# Minibinder mutations against a response regulator transcription factor

The starting design is a 68-residue minibinder that meets its target, a response regulator transcription factor from the Terrabacteria group, with one helix and two strands. All structures and binding effects described here are computed, not measured.

Target sequence: MTVESPVVTEPHIRLLIVDDHPAVRKGLTSLLNNEPDMEVIAAVGSGEEAVAAARTTTPDVVLMDVSMPGMGGIEATRQLASAHPGLRVVMLTSFGGHKRLHTALENGAVGYLVKDATPQEILRTLRYVARF

Starting binder sequence: SDETKEALKELEEILKEDGDKMSPEEREFALSLIKVTKEYEKRPDKVNVPIFKRENGGYSFAFIKLPN

Co-folded model of the target and the binder:
Amino acid sequence: MTVESPVVTEPHIRLLIVDDHPAVRKGLTSLLNNEPDMEVIAAVGSGEEAVAAARTTTPDVVLMDVSMPGMGGIEATRQLASAHPGLRVVMLTSFGGHKRLHTALENGAVGYLVKDATPQEILRTLRYVARF
Amino acid sequence: SDETKEALKELEEILKEDGDKMSPEEREFALSLIKVTKEYEKRPDKVNVPIFKRENGGYSFAFIKLPN
């Protein structure tokens, strides 16, 4: 009798998506959850919700929209990086938001990506960041 | 770091070779990346700037701080 163990392709990348546009959250969730090595554990619409979600979940990587009402992506990044030293935050922005690149990095972001990136560009970047 | 210097060379070469073919927004983003990458040249941090040239035109960029 032979028992084959499933091949465990680890680690799974646990993702928190933060963007105030529901269509972006839905599209990114579908894209990322379709990958065998990724799991979207939460998708929230504000910086405030991102900070709250990180307390009750264990994401590896956050995809953080730069431009949101309220707290905004940069302040949310600062709080997340301060509270969760191992958490990697990648900013996600339209081209118009790129001027905040330096500020995002100084507030704890480890990466920066434009929203019009193709699915393969997004996936490659997330896999690269997760392997630090 | 050497990785940061390599990233700067690649960005500057792309602007020199293809800058007039970029949209204004793509060019502004590349210039912002050069500015930030130059600041990281002064630091021990390593930087990777992935550059995606698309078959149907245009560019996409990312900026990643690497572990020390």

The binder's second helix lies against target F95, H98, L101, H102 and Y112. Its second strand pairs with the target backbone at V110 and Y112, while its first strand reaches target E121, R124 and Y128. Each design below mutates the incumbent, the best design so far, and is compared with it.

## 1. E25Q+F52Y

E25Q+F52Y within the binding region has a neutral predicted influence on binding. In the second helix, Q25 rests against target F95 as the glutamate does. In the first strand, Y52 keeps the phenylalanine's contacts with target E121 and R124. Both mutations roughly preserve shape and find no new partner, and the starting design remains the incumbent.

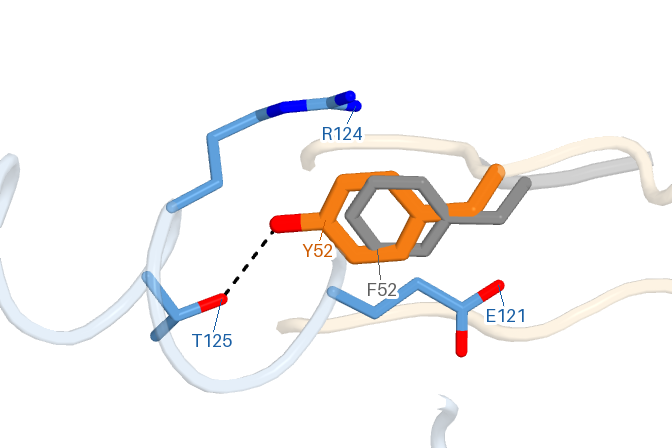
F52Y beside target E121, R124 and T125, with the old side chain gray, the new one orange and target residues blue. These views use one predicted model apiece and draw its polar contacts as dashes; the text goes by what most predictions agree on, which may be fewer bonds.

## 2. P50I+R54H

P50I+R54H in the binder's first strand is expected to raise affinity. P50 has no lasting target contact, whereas I50 reaches target Y128. R54 forms salt bridges with target D116 and E121 and a hydrogen bond to the D116 backbone; H54 makes only a hydrogen bond to E121. Isoleucine suits a strand better than proline, which may offset the lost charge pairs, but neither mutation is tested alone. Both are carried forward.

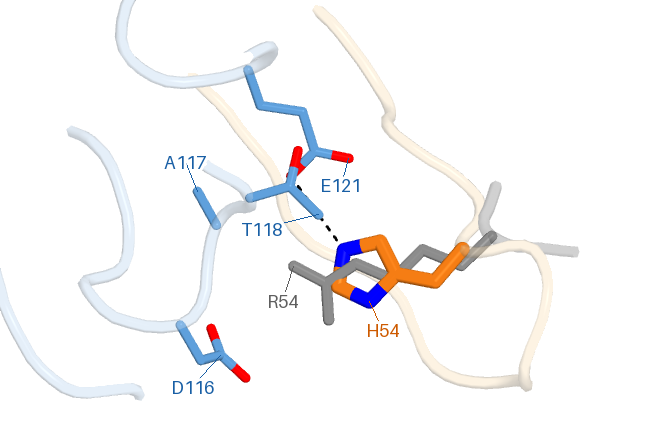
R54H with target D116, A117, T118 and E121.

## 3. S32F+V36Q

The binder bearing S32F+V36Q outperforms the incumbent in the prediction. In the second helix, F32 extends the serine's contact with target H98 to L101. Q36 leaves the valine's partners, target L101 and H102, to lie against Y112 and hydrogen-bond with it.

Nearby, binder F29 gains L101, L33 shifts from L101 to Y112, and F61 gains a backbone hydrogen bond with target V114, although S60 loses its bond to E121. The helix seems to settle more fully over this largely hydrophobic patch. Both mutations are kept.

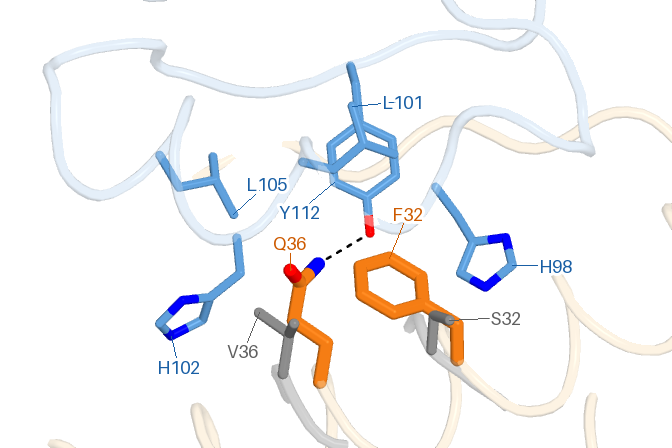
V36Q and S32F with target H98, L101, H102, L105 and Y112.

## 4. E25L+F61D

E25L+F61D within the binding region strongly disfavors predicted binding. In the incumbent, E25 touches target F95 and G96, while F61 in the second strand contacts F95 and V114 and pairs with the V114 backbone. The variant cannot be placed reliably on the target, so its contacts are unknown. A carboxylate between hydrophobic side chains is a plausible cause, though E25L may contribute. Both are discarded.

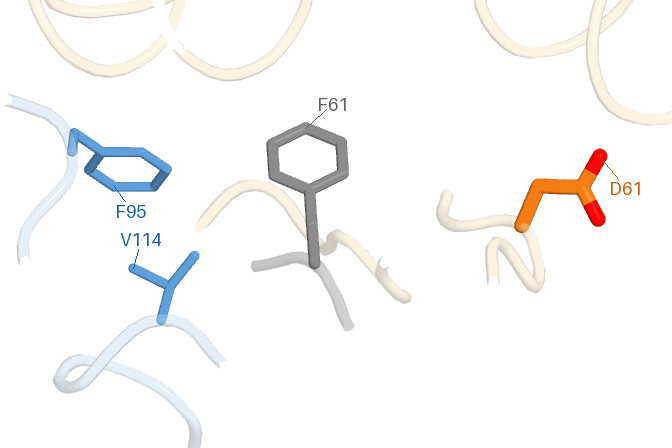
F61D, laid onto the earlier design's pose, with target F95 and V114.

## 5. I50R+F61W

I50R+F61W in the binder is expected to lower affinity. I50 only grazes target R124 and Y128, whereas R50 contacts R124 and forms a salt bridge with E121. W61 still touches target F95 and V114 but lacks the backbone hydrogen bond to V114.

Binder F52 and H54 also lose their contacts with E121, and N48 its hydrogen bond to Y128. The new salt bridge apparently fails to repay these losses, and the incumbent stands.

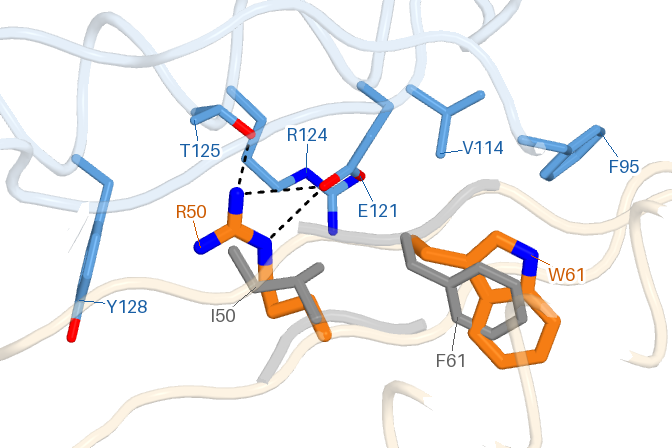
F61W and I50R with target F95, V114, E121, R124, T125 and Y128.

## 6. N48K+K65L

The binder bearing N48K+K65L is predicted to outperform the incumbent. In the first strand, K48 stays against target Y128 without the asparagine's hydrogen bond. In the second, L65 keeps the L105 contact and the backbone pairing with V110, but gives up the lysine's packing against V110 and its hydrogen bonds to the L105 and A109 backbone.

Binder S60 regains its bond to E121, and F61 loses its packing against V114. Leucine may suit the nonpolar L105, but the contacts do not readily explain the gain. Both mutations are carried forward.

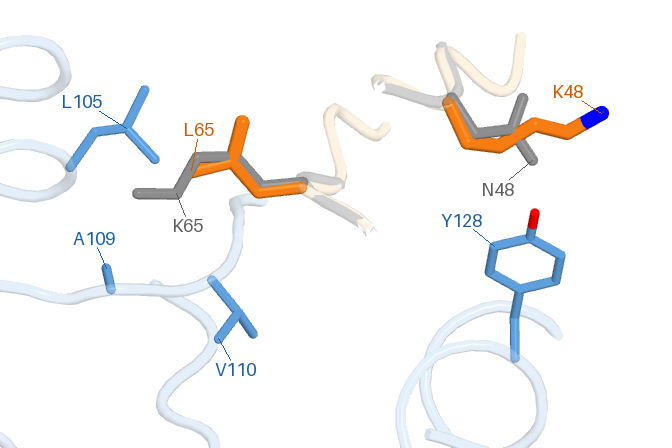
K65L and N48K with target L105, A109, V110 and Y128.

## 7. Q36W+I64Y

Q36W+I64Y within the binding region is predicted to disfavor binding sharply. The incumbent's Q36 hydrogen-bonds to target Y112, and its I64, in the second strand, nestles against Y128, V129 and F132. The variant has no dependable modelled position on the target. Either larger ring could crowd a site that is already filled, and neither mutation is kept.

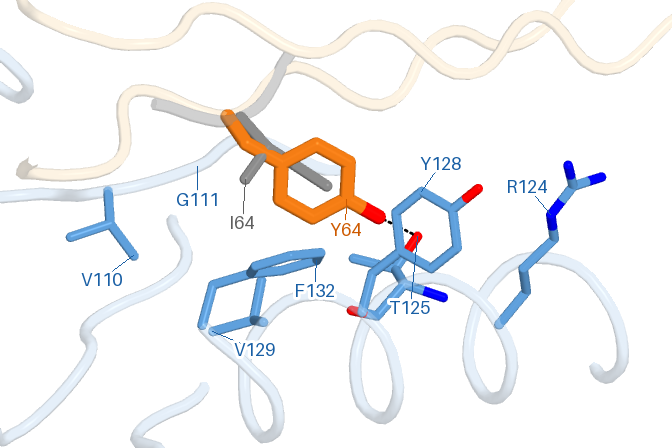
I64Y with target V110, G111, R124, T125, Y128, V129 and F132.

## 8. L66I

L66I in the binder is expected to leave affinity intact. At the end of the second strand, leucine leans on target Y128 and F132, while isoleucine only brushes them. Close packing here appears to matter little, at least between these similar side chains. The incumbent keeps L66.

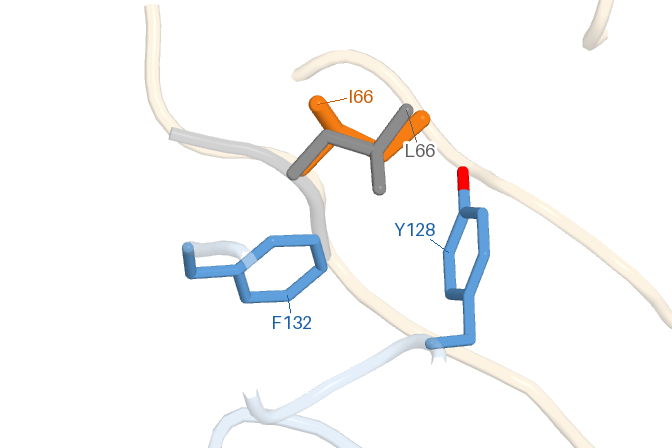
L66I with target Y128 and F132.

## 9. I50F

The binder bearing I50F outperforms the incumbent in the prediction. Isoleucine makes only slight contact with target R124, whereas phenylalanine lies against both R124 and Y128, although binder F52 loses its own R124 contact. This mutation comes alone, so the gain belongs to it. A flat ring probably spans the arginine and tyrosine better than a short branched chain. F50 is carried forward.

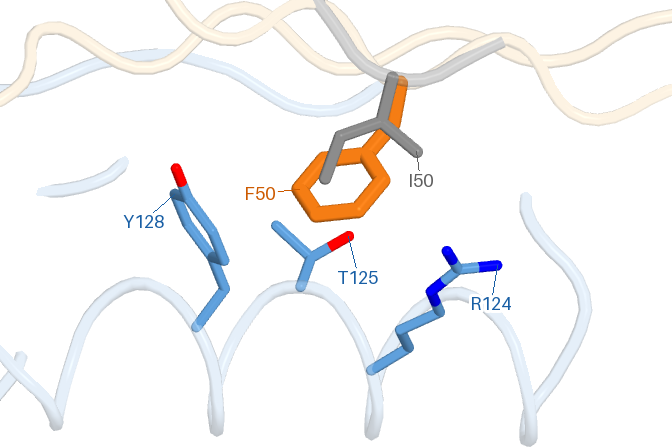
I50F with target R124, T125 and Y128.

## 10. F29V

F29V within the binding region strongly disfavors predicted binding. From the second helix, F29 reaches target T93, F95, H98, L101, Y112 and V114; valine retains only H98. Binder E26 also loses F95, F32 loses Y112 and S60 loses A117.

New contacts from binder E28 and F32 to target K99, and from F63 to L101, do not compensate. The ring appears to anchor the helix in a pocket that valine is too small to fill. F29 stays.

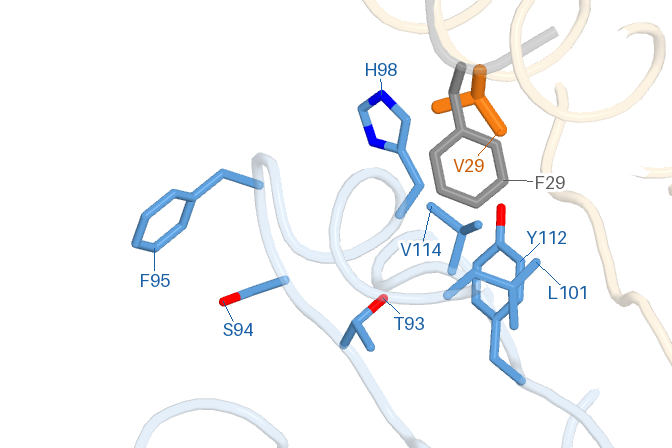
F29V with target T93, S94, F95, H98, L101, Y112 and V114.

## 11. F52Y+A62W

F52Y+A62W in the binder is expected to lower affinity greatly. In the incumbent, F52 touches target E121, and A62 in the second strand sits against L113. No trustworthy binding arrangement emerges for the variant. F52Y is tolerated in design 1, on an earlier background, so suspicion falls on tryptophan, which may not fit the alanine's space beside the paired strands. Both are discarded.

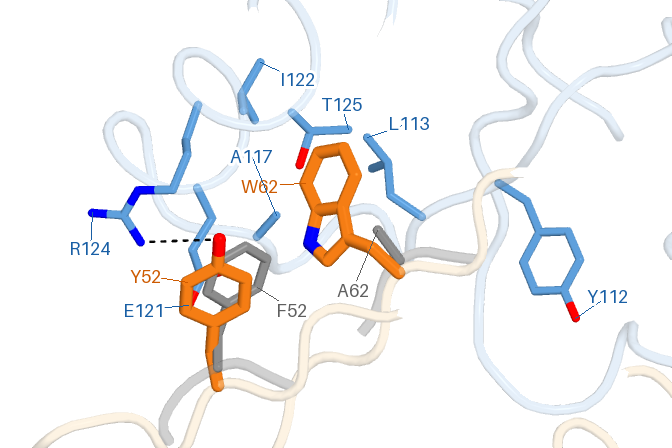
A62W and F52Y with target Y112, L113, A117, E121, I122, R124 and T125.

## 12. E26D+L33F

The binder bearing E26D+L33F is predicted to underperform the incumbent by a wide margin. In the second helix, D26 loses the glutamate's contact with target F95, while F33 touches Y112 as leucine does. Binder E28 picks up F95, but F29 loses T93 and L101, and F32 loses Y112.

Aspartate is shorter and less suited to a helix, and a rigid ring at position 33 may displace its aromatic neighbors. Either could explain the result, and neither is kept.

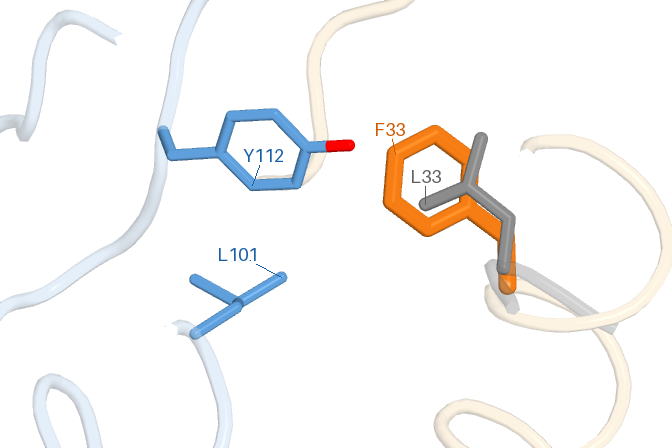
L33F with target L101 and Y112.

## 13. L33I+F61Y

L33I+F61Y within the binding region has a neutral predicted influence on binding. I33 maintains the contact with target Y112. Y61 preserves both the F95 contact and the backbone hydrogen bond with V114, and binder E25 gains a contact with G96. These conservative swaps seem to fit the existing space without improving on it, so the incumbent is unchanged.

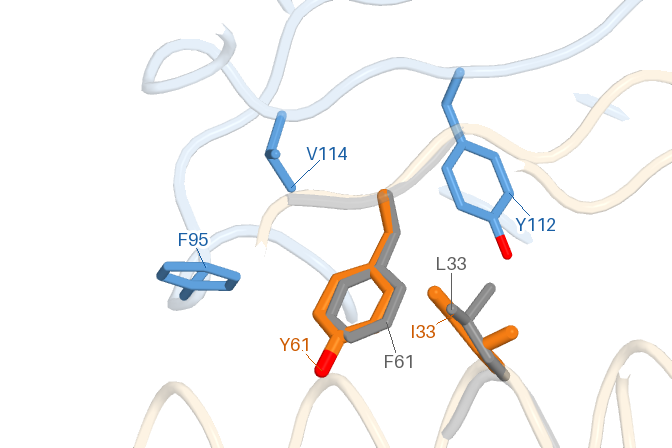
F61Y and L33I with target F95, Y112 and V114.

## 14. F50Y

F50Y in the binder is expected to leave affinity about the same. Tyrosine lies against target R124 and Y128 just as phenylalanine does, and its hydroxyl gains no partner on the target. This supports the idea that the ring is what counts here. The incumbent retains F50.

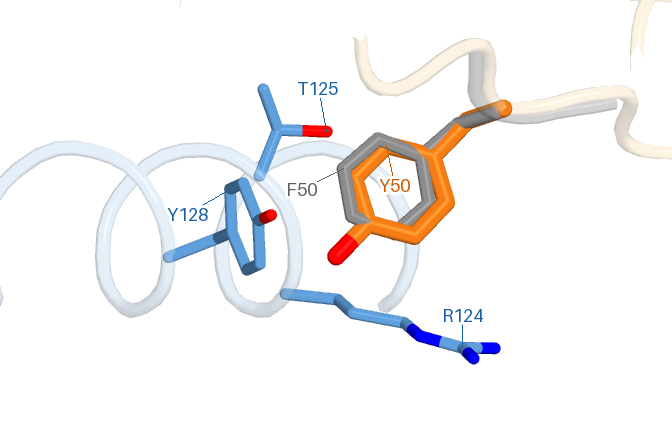
F50Y with target R124, T125 and Y128.

## 15. E26I+S60A

The binder bearing E26I+S60A is predicted to outperform the incumbent. I26 replaces glutamate against target F95, offering that ring a nonpolar partner. In the second strand, A60 keeps the serine's contact with A117 but cannot hydrogen-bond to E121. Binder E39 gains a hydrogen bond to target H102. A better hydrophobic match at either site may explain the gain, and both mutations are kept.

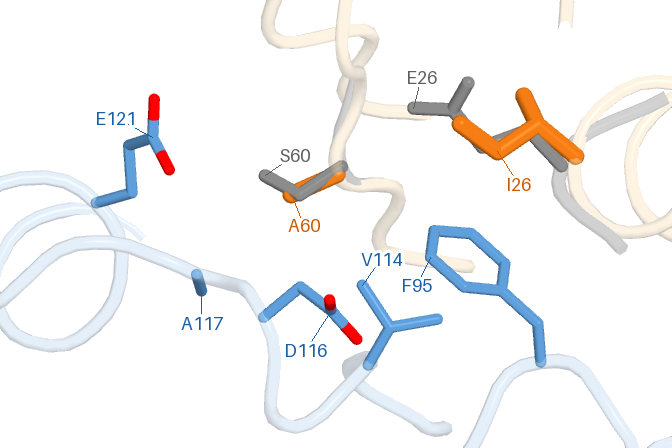
S60A and E26I with target F95, V114, D116, A117 and E121.

## 16. E13K+L33M

E13K+L33M favors predicted binding to the target. Position 13, in the first helix, has no persistent target contact as either residue. M33 touches target Y112 as leucine does, and binder Q36 regains packing against that ring. Flexible methionine may accommodate its neighbors better, but an indirect effect of the charge reversal cannot be excluded. Both mutations are carried forward.

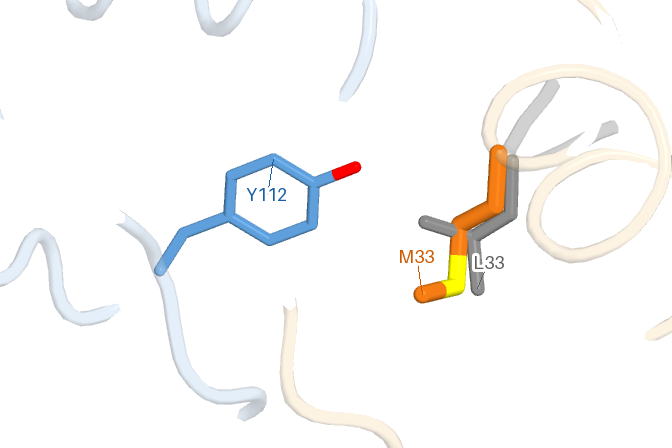
L33M with target Y112.

## 17. E25F+Y40S

E25F+Y40S in the binder's second helix is expected to lower affinity substantially. E25 touches target F95 and hydrogen-bonds to the G96 backbone; F25 loses that bond and contacts S94, F95 and H98. S40 loses the tyrosine's contact with target L105.

Binder I26 and F29 also lose F95, and E28 loses H98. The new ring may compete with its neighbors while serine removes support farther along the helix. Neither mutation is kept.

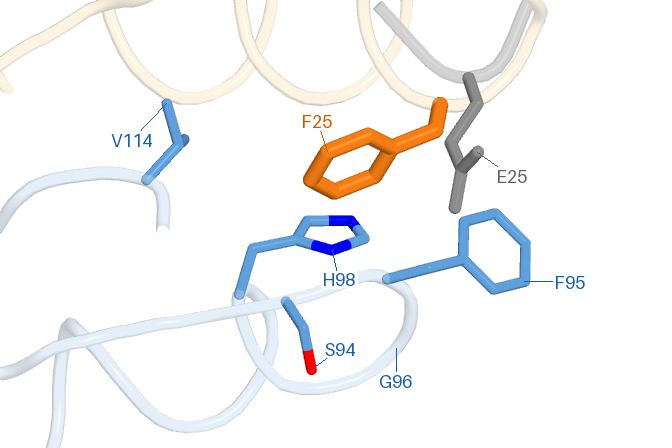
E25F with target S94, F95, G96, H98 and V114.

## The best design and what the target wants

Design 16 is the best overall, predicted to bind far better than the start and with a confidently modelled interface. It carries E13K+E26I+S32F+L33M+V36Q+N48K+P50F+R54H+S60A+K65L.

Final binder sequence: SDETKEALKELEKILKEDGDKMSPEIREFALFMIKQTKEYEKRPDKVKVFIFKHENGGYAFAFILLPN

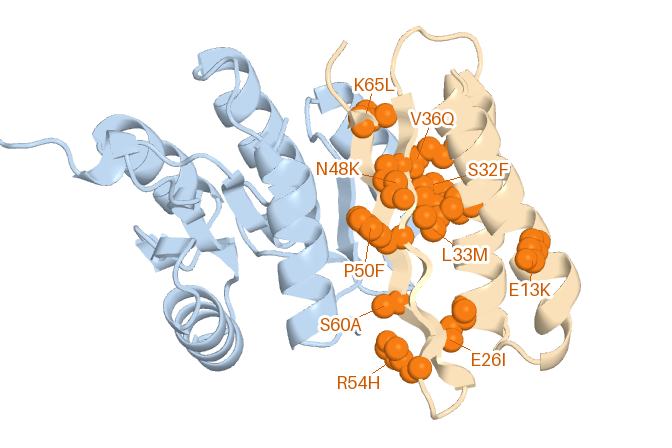
The whole final complex, with the target pale blue, the binder pale orange and side chains that differ from the start as orange spheres.

The predictions favor a helix that covers target F95, H98, L101 and Y112, anchored by a large ring at binder position 29. The best design surrounds it with nonpolar I26 and F32, flexible M33, and Q36 hydrogen-bonding to Y112. Binder E25 bonds to the G96 backbone and Y40 covers L105. Support for these surrounding choices comes from paired mutations.

They also favor a second strand that pairs with the target backbone at V110, Y112 and V114 through binder L65, F63 and F61. Phenylalanine or tyrosine suits position 61, with small residues at 60 and 62 and an aliphatic one at 64. On the first strand, the clearest preference is phenylalanine or tyrosine at position 50, against target R124 and Y128.

The predictions argue most directly against shrinking F29. With less certainty, they argue against aspartate at 26 or 61, tryptophan at 61, serine at 40, and bulky rings at 25, 33, 36, 62 or 64. New salt bridges do not rescue designs that lose packing or backbone pairing, so a well-fitted nonpolar surface and intact strand pairing appear to matter most.